Nanobody edits against a Tn5 transposase dimerisation domain protein

The target was the transposase Tn5 dimerisation domain-containing protein from Lujinxingia vulgaris.

Target sequence: MVAWNLLVIRYLGRNHEDVEASGWITPAQLAILRMKRPKIMKRKATAGRIMAAVASLGGHIKNNGPAGWQVLGRGWAHLLELEQGFLIAKQMMEEM

Starting nanobody, numbered sequentially along the chain: QVKLQQSGGGLVQPGGSLRLSCAASESISSNNAMGWYRQAPGNQRELVATINSGGRTAYADSVKGRFTISRDNAKNTVYLQMNNLEPGDTAVYYCNLLTADRGLHLNEYWGQGTQVTVSS

Computed backbone of the complex, before any changes:
Amino acid sequence: MVAWNLLVIRYLGRNHEDVEASGWITPAQLAILRMKRPKIMKRKATAGRIMAAVASLGGHIKNNGPAGWQVLGRGWAHLLELEQGFLIAKQMMEEM
Amino acid sequence: QVKLQQSGGGLVQPGGSLRLSCAASESISSNNAMGWYRQAPGNQRELVATINSGGRTAYADSVKGRFTISRDNAKNTVYLQMNNLEPGDTAVYYCNLLTADRGLHLNEYWGQGTQVTVSS
């Protein structure tokens, strides 16, 4: 379950990089990627940009060639941790 | 050994509508994505729309607002409602299914193709 959306993002990012793909991630995940990697995400959330932003969160450096599965997996895990923290904080603020 | 059976194509005038269907031969028990690609003569196959098992969608810019992908999980079927068709939508449309096993290997399945022709 954890990896499914990453598998699809990687498939689309490799094969259909210009397709708008924000529908494959949650609104919180999209917001986090835009906040953490604005130079990669820009305005239109294409599959290629989402994949590149996730890879960057996992430590990918563009000069090292294409991002591999391990760096994408690390970046995805980091994104999920950030999302969990964001949602918990939002819920606490709404309950106050 | 999932097989995808497509139906619904045909000839239509500009501005018309068609609905494509694609049924999987068996139930898919895990996360999956279904979608539609198209290929016009002389062009590469391009993504039209996708929908995951949770209902999230993505569309090519050229069809956004005119095409709607949906799925019926009970029938293992994905649909593409195509409205306001243009001659540029003429292509063979292919259904696609992506699944993953426990080893995070992505499996791809393809339908046989359905001709859509938009002609005045």

All structures were computed, and every verdict on binding is a prediction from a modelled interface, not a measurement.

The first mutant combined A58->G in the binder's CDR2 with L106->N in CDR3. The starting design, which served as the reference, had no reliable placement on the target, so neither residue had known contacts. According to the prediction, the mutant bound worse than the reference. It did not settle into a pose either, leaving no contacts to explain the result.

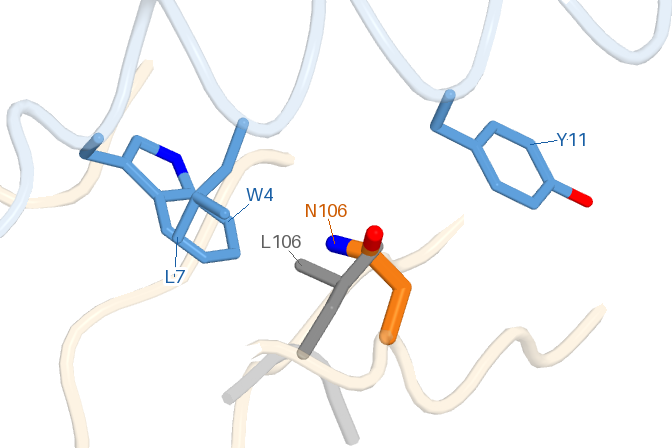
L106->N near target W4, L7 and Y11, with the old side chain gray, the new one orange and target residues blue. Dashes in these pictures mark polar contacts in a single prediction; the description keeps to bonds found in a majority of the models.

Next came N31->L in CDR1 and E108->K in CDR3, again at positions with no known partners. With these edits, the target was expected to be held more weakly. The placement remained uncertain, and the effect of the charge reversal could not be separated from that of the leucine.

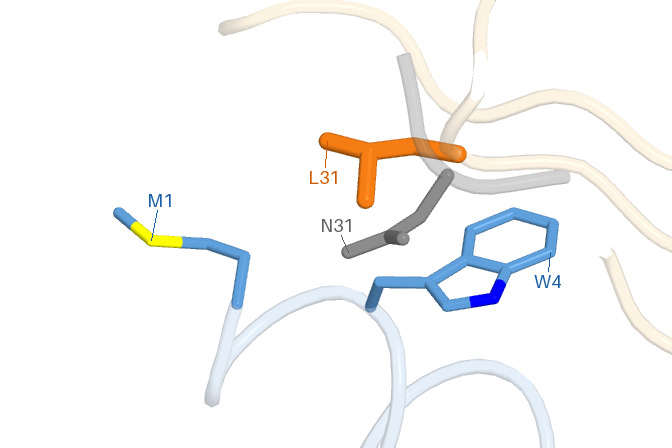
N31->L near target M1 and W4.

Y59->F in CDR2 was tried with L104->I and L106->I in CDR3, still with no known contacts to go on. The predicted call was enhanced binding, and this mutant became the reference. A credible pose appeared, in which I106 lay against target W4, L7 and Y11, while I104 touched target W69 and hydrogen-bonded through its backbone to target R10. F59 had no consistent partner. The beta-branched isoleucines may have steadied CDR3 against this largely hydrophobic helical surface, but no single edit could be credited.

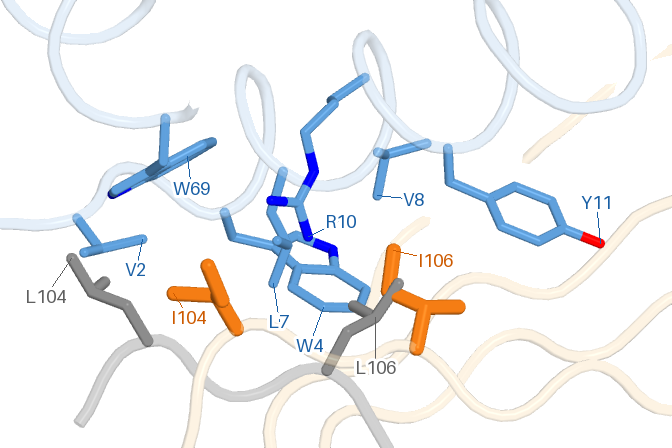
L106->I and L104->I with target W4, L7, R10, Y11 and W69.

N31->W replaced a CDR1 asparagine that rested on target W4. The model had this mutant binding worse than the reference. Its pose became uncertain, possibly because a bulky indole could not fit beside the target's own tryptophan.

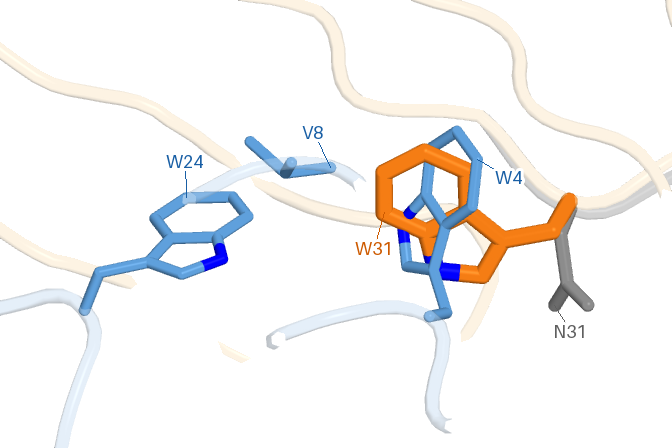
N31->W, laid onto the reference pose, near target W4, V8 and W24.

I104->T changed the CDR3 residue that touched target W69 and made the backbone bond to target R10. With threonine, the target was predicted to be held about equally tightly, and isoleucine stayed. T104 kept both contacts, and added packing on target L7 and another hydrogen bond to R10. The new bond may only have repaid the cost of taking a hydroxyl out of water.

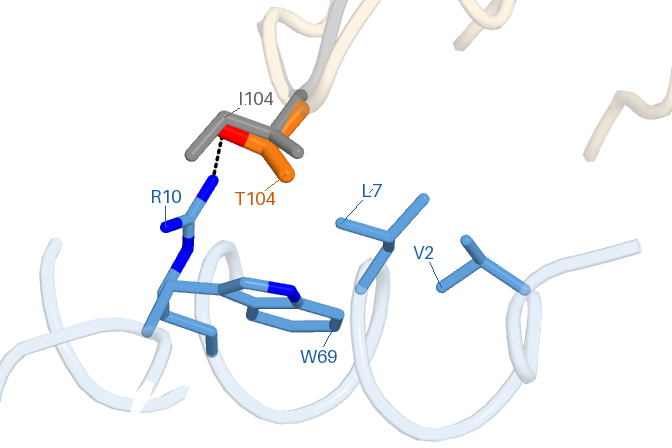
I104->T with target L7, R10 and W69.

A100->W enlarged a CDR3 alanine that sat against target W4. The predicted call was greatly reduced binding. The mutant had no dependable pose, which suggested that the space beside W4 suited a methyl group and could not take a double ring.

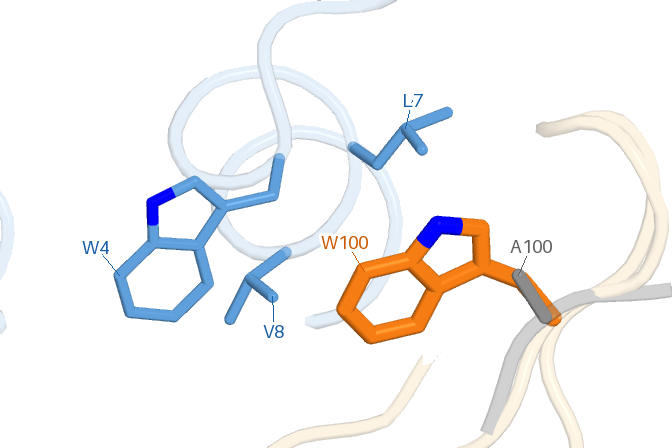
A100->W near target W4, L7 and V8.

F59->W and I104->Y were made together. F59 had lacked a regular partner, while I104 contacted target R10 and W69. According to the prediction, the mutant bound better, and it became the reference. Y104 kept the backbone bond to R10 and packed on target L7. In CDR2, W59 and T57 formed backbone-to-backbone hydrogen bonds with target E20 and W24 respectively, and A58 settled against target A21. The gain may have come from a closer seating of this CDR2 stretch, though neither edit was tested alone.

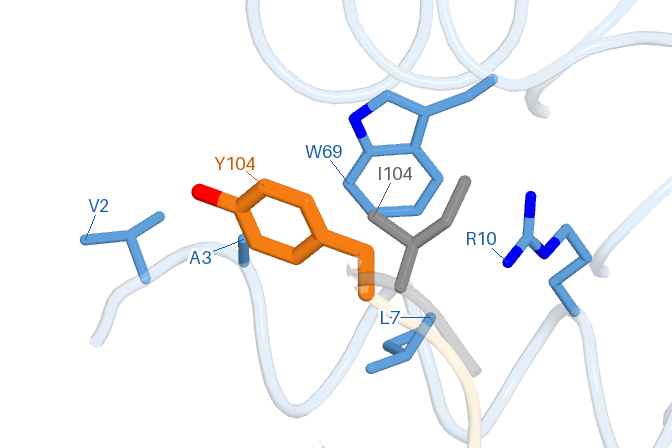
I104->Y with target L7, R10 and W69.

N31->I was paired with Y104->L. N31 had leaned on target W4, and Y104 on target L7, with its backbone bonded to target R10. The target was expected to be held far more weakly. No trustworthy pose remained, and either edit could have been responsible, although this was another hydrophobic replacement of N31 in a mutant that fared poorly.

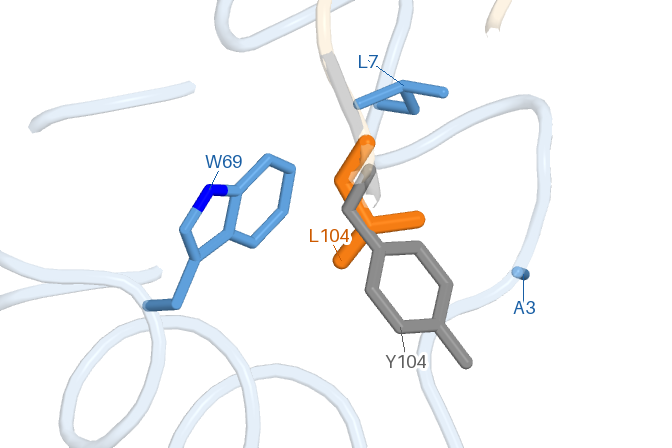
Y104->L near target A3, L7 and W69.

R56->T in CDR2 came with L98->Y in CDR3. R56 had lain across target W24 and T26 and hydrogen-bonded to the backbone of target I25, while L98 packed on target Y11. The predicted call was a large loss of binding, and the placement became unreliable. Threonine probably lacked arginine's reach, and tyrosine may have crowded Y11, but their shares in the loss were unknown.

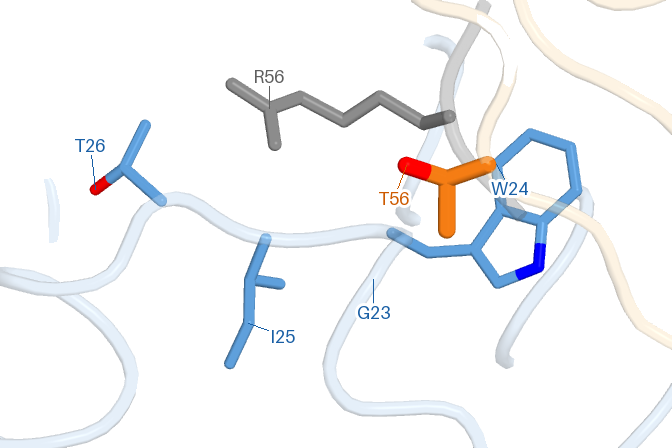
R56->T near target G23, W24, I25 and T26.

R56->Y then altered that arginine alone, with its contacts to target W24, I25 and T26. In the prediction, this mutant bound worse than the reference. Y56 still packed on W24 but missed T26 and the I25 backbone, and the neighbouring binder T57 lost its backbone bond to W24. A ring apparently could not replace a long, flexible side chain that both packed and donated hydrogen bonds.

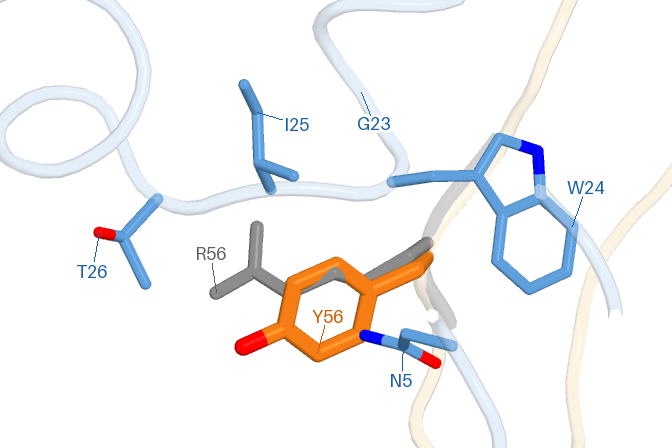
R56->Y with target W24, I25 and T26.

Another mutant carried N32->D in CDR1 with T99->V and I106->R in CDR3. N32 and T99 had only grazed target W4, whereas I106 packed on target W4 and Y11. With these edits, the modelled hold on the target was much weaker. The complex lost its defined pose. Placing a charged arginine among aromatic rings was a plausible cause, though the aspartate or valine could also have contributed.

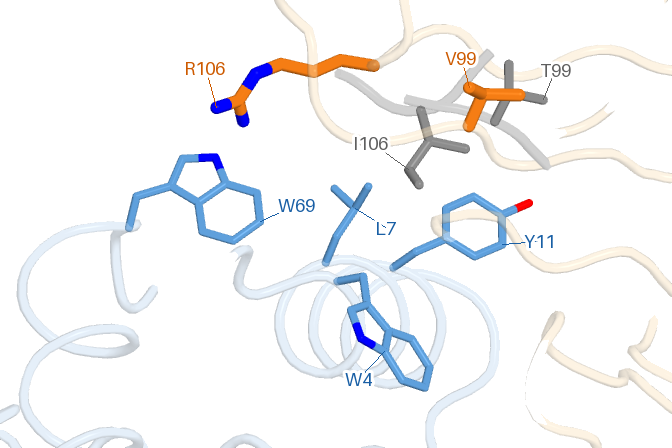
I106->R and T99->V near target W4, L7, Y11 and W69.

S30->A, T57->S and L98->I made one conservative change in each CDR. S30 had no lasting contact, T57 made its backbone bond to target W24, and L98 touched target Y11. The predicted call was reduced binding. The new residues showed the same contacts as the old, but binder framework residue Y37 lost its hydrogen bond to Y11. A small shift around Y11 may have been the cost, with no clear link to any one edit.

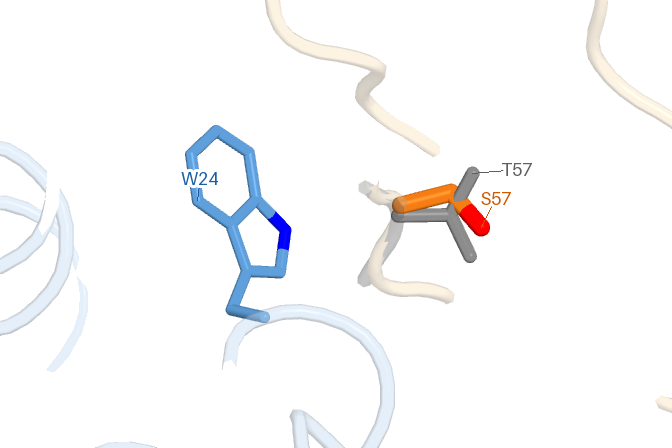
T57->S with target W24.

E108->L replaced a CDR3 glutamate that both packed on target Y11 and hydrogen-bonded to it. According to the prediction, the mutant bound far worse, and it could not be placed with confidence. Leucine offered carbon for packing but no hydrogen-bond acceptor, so the polar contact with Y11 was probably important.

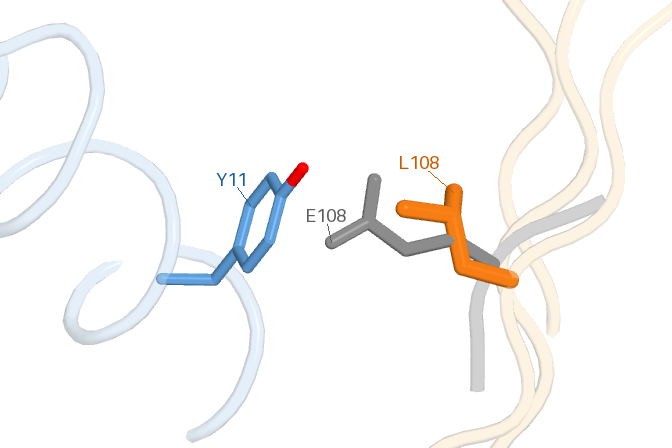
E108->L, laid onto the reference pose, beside target Y11.

T50->V swapped a hydroxyl for a methyl group at a CDR2 position that packed on target L12 and W24. With valine, the target was expected to be held far more tightly, and the mutant became the reference. V50 kept the same partners. Elsewhere, binder N32 gained a backbone hydrogen bond to target W4, and binder L98 also reached W4. Because threonine and valine are nearly the same shape, the likely benefit was the removal of a polar group from a hydrophobic contact, letting the binder sit more snugly.

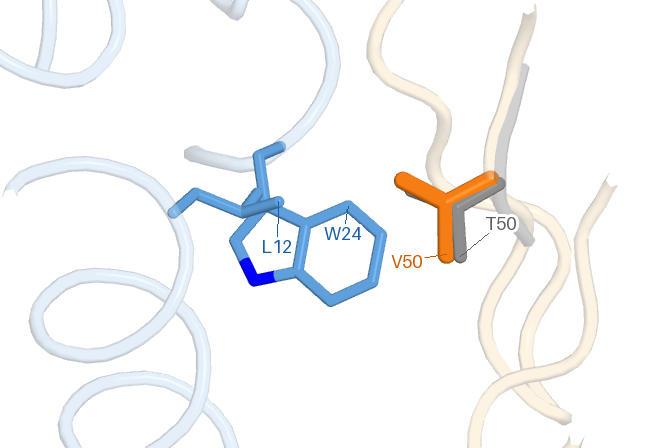
T50->V with target L12 and W24.

N32->L and V50->Y followed. N32 had made the backbone bond to target W4, and V50 packed on target L12 and W24. The predicted call was little change in binding, so the reference stayed. L32 traded that bond for packing on target W4, L7 and V8, and Y50 added target Y11 to its partners. Binder A33 reached target W24 and binder Y104 picked up L7, but binder N31, L98 and A100 all came away from W4. The gains and losses seemed to cancel.

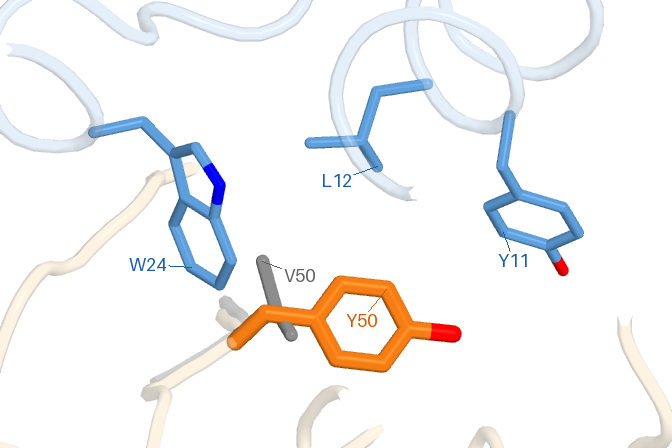
V50->Y with target Y11, L12 and W24.

V50->T was combined with I106->L and N107->H in CDR3. V50 had touched target L12 and W24, I106 touched target W4, L7 and Y11, and N107 had no stable contact. The model had this mutant binding much worse than the reference. The edited positions kept their partners and binder Y104 gained target L7, but Y104 lost its backbone bond to target R10. The N32 and L98 contacts with W4 that had arrived with valine also disappeared. The returning hydroxyl at position 50 therefore probably explained much of the loss, with the part played by the other edits unresolved.

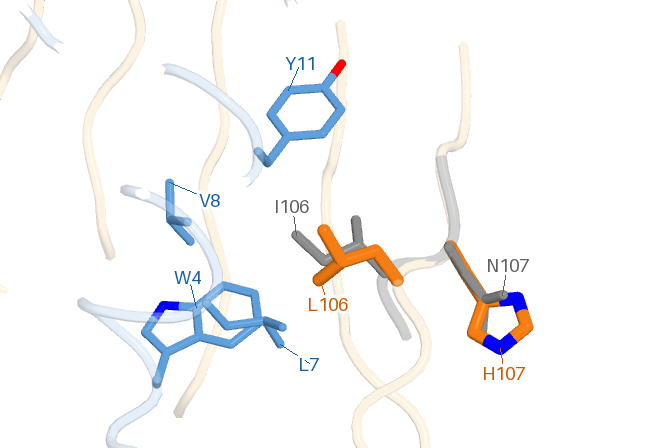
I106->L and N107->H near target W4, L7, V8 and Y11.

V50->Y was also made alone, replacing the valine against target L12 and W24. With this edit, the target was predicted to be held more weakly, and valine stayed. Y50 again touched target Y11 as well as L12 and W24, so the contacts did not explain the loss, though the ring may have fitted less comfortably. The earlier tie suggested that N32->L had compensated for the tyrosine, but L32 was never tried alongside valine.

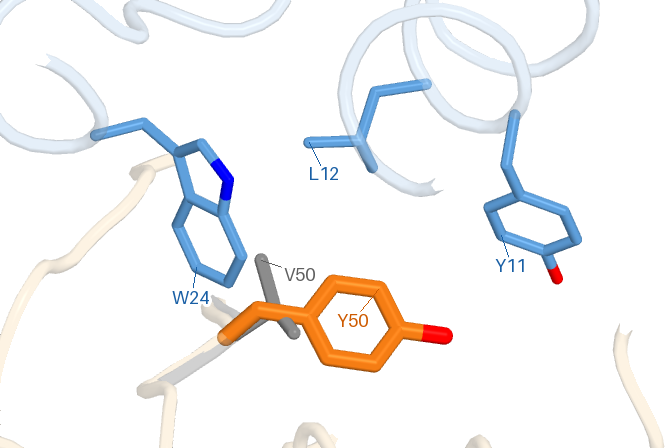
V50->Y with target Y11, L12 and W24.

The best design overall was the T50->V mutant, which also carried Y59->W, L104->Y and L106->I relative to the start. It had a confidently modelled interface and was predicted to bind far better than the starting nanobody.

Final sequence: QVKLQQSGGGLVQPGGSLRLSCAASESISSNNAMGWYRQAPGNQRELVAVINSGGRTAWADSVKGRFTISRDNAKNTVYLQMNNLEPGDTAVYYCNLLTADRGYHINEYWGQGTQVTVSS

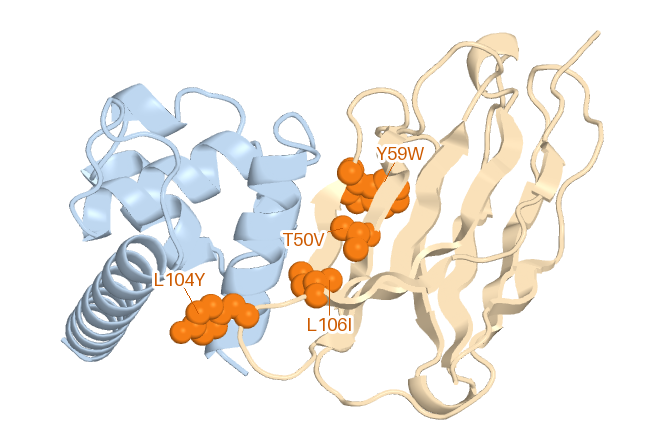
The final complex, with the target pale blue, the binder pale orange and side chains that differ from the start as orange spheres.

The predictions favored a binder that covered target W4, L7, Y11, L12 and W24 with closely fitting, mostly aliphatic side chains. The clearest preference was at binder position 50, where valine against L12 and W24 outperformed both polar threonine and bulky tyrosine. Binder L98 and I106 covered W4 and Y11, while N31 and A100 beside W4 were better left small than enlarged to tryptophan. Position 104 was more tolerant, with isoleucine, threonine and tyrosine all able to keep the backbone bond to target R10. In the final model, Y104 also rested on target W69.

The predictions also favored keeping the polar contacts around this patch, especially binder E108 with target Y11 and binder R56 with the target I25 backbone. Binder T57 and W59 added backbone bonds to target W24 and E20. The framework contributed too, through Y37 bonded to target Y11 and H16, L47 against target H16 and V19, and a salt bridge from D61 to target K44, although these positions were never edited. The changes to avoid were tryptophans crowding W4, a hydroxyl at position 50, loss of the hydrogen-bonding side chains at 56 and 108 and, less certainly, a charge at 106.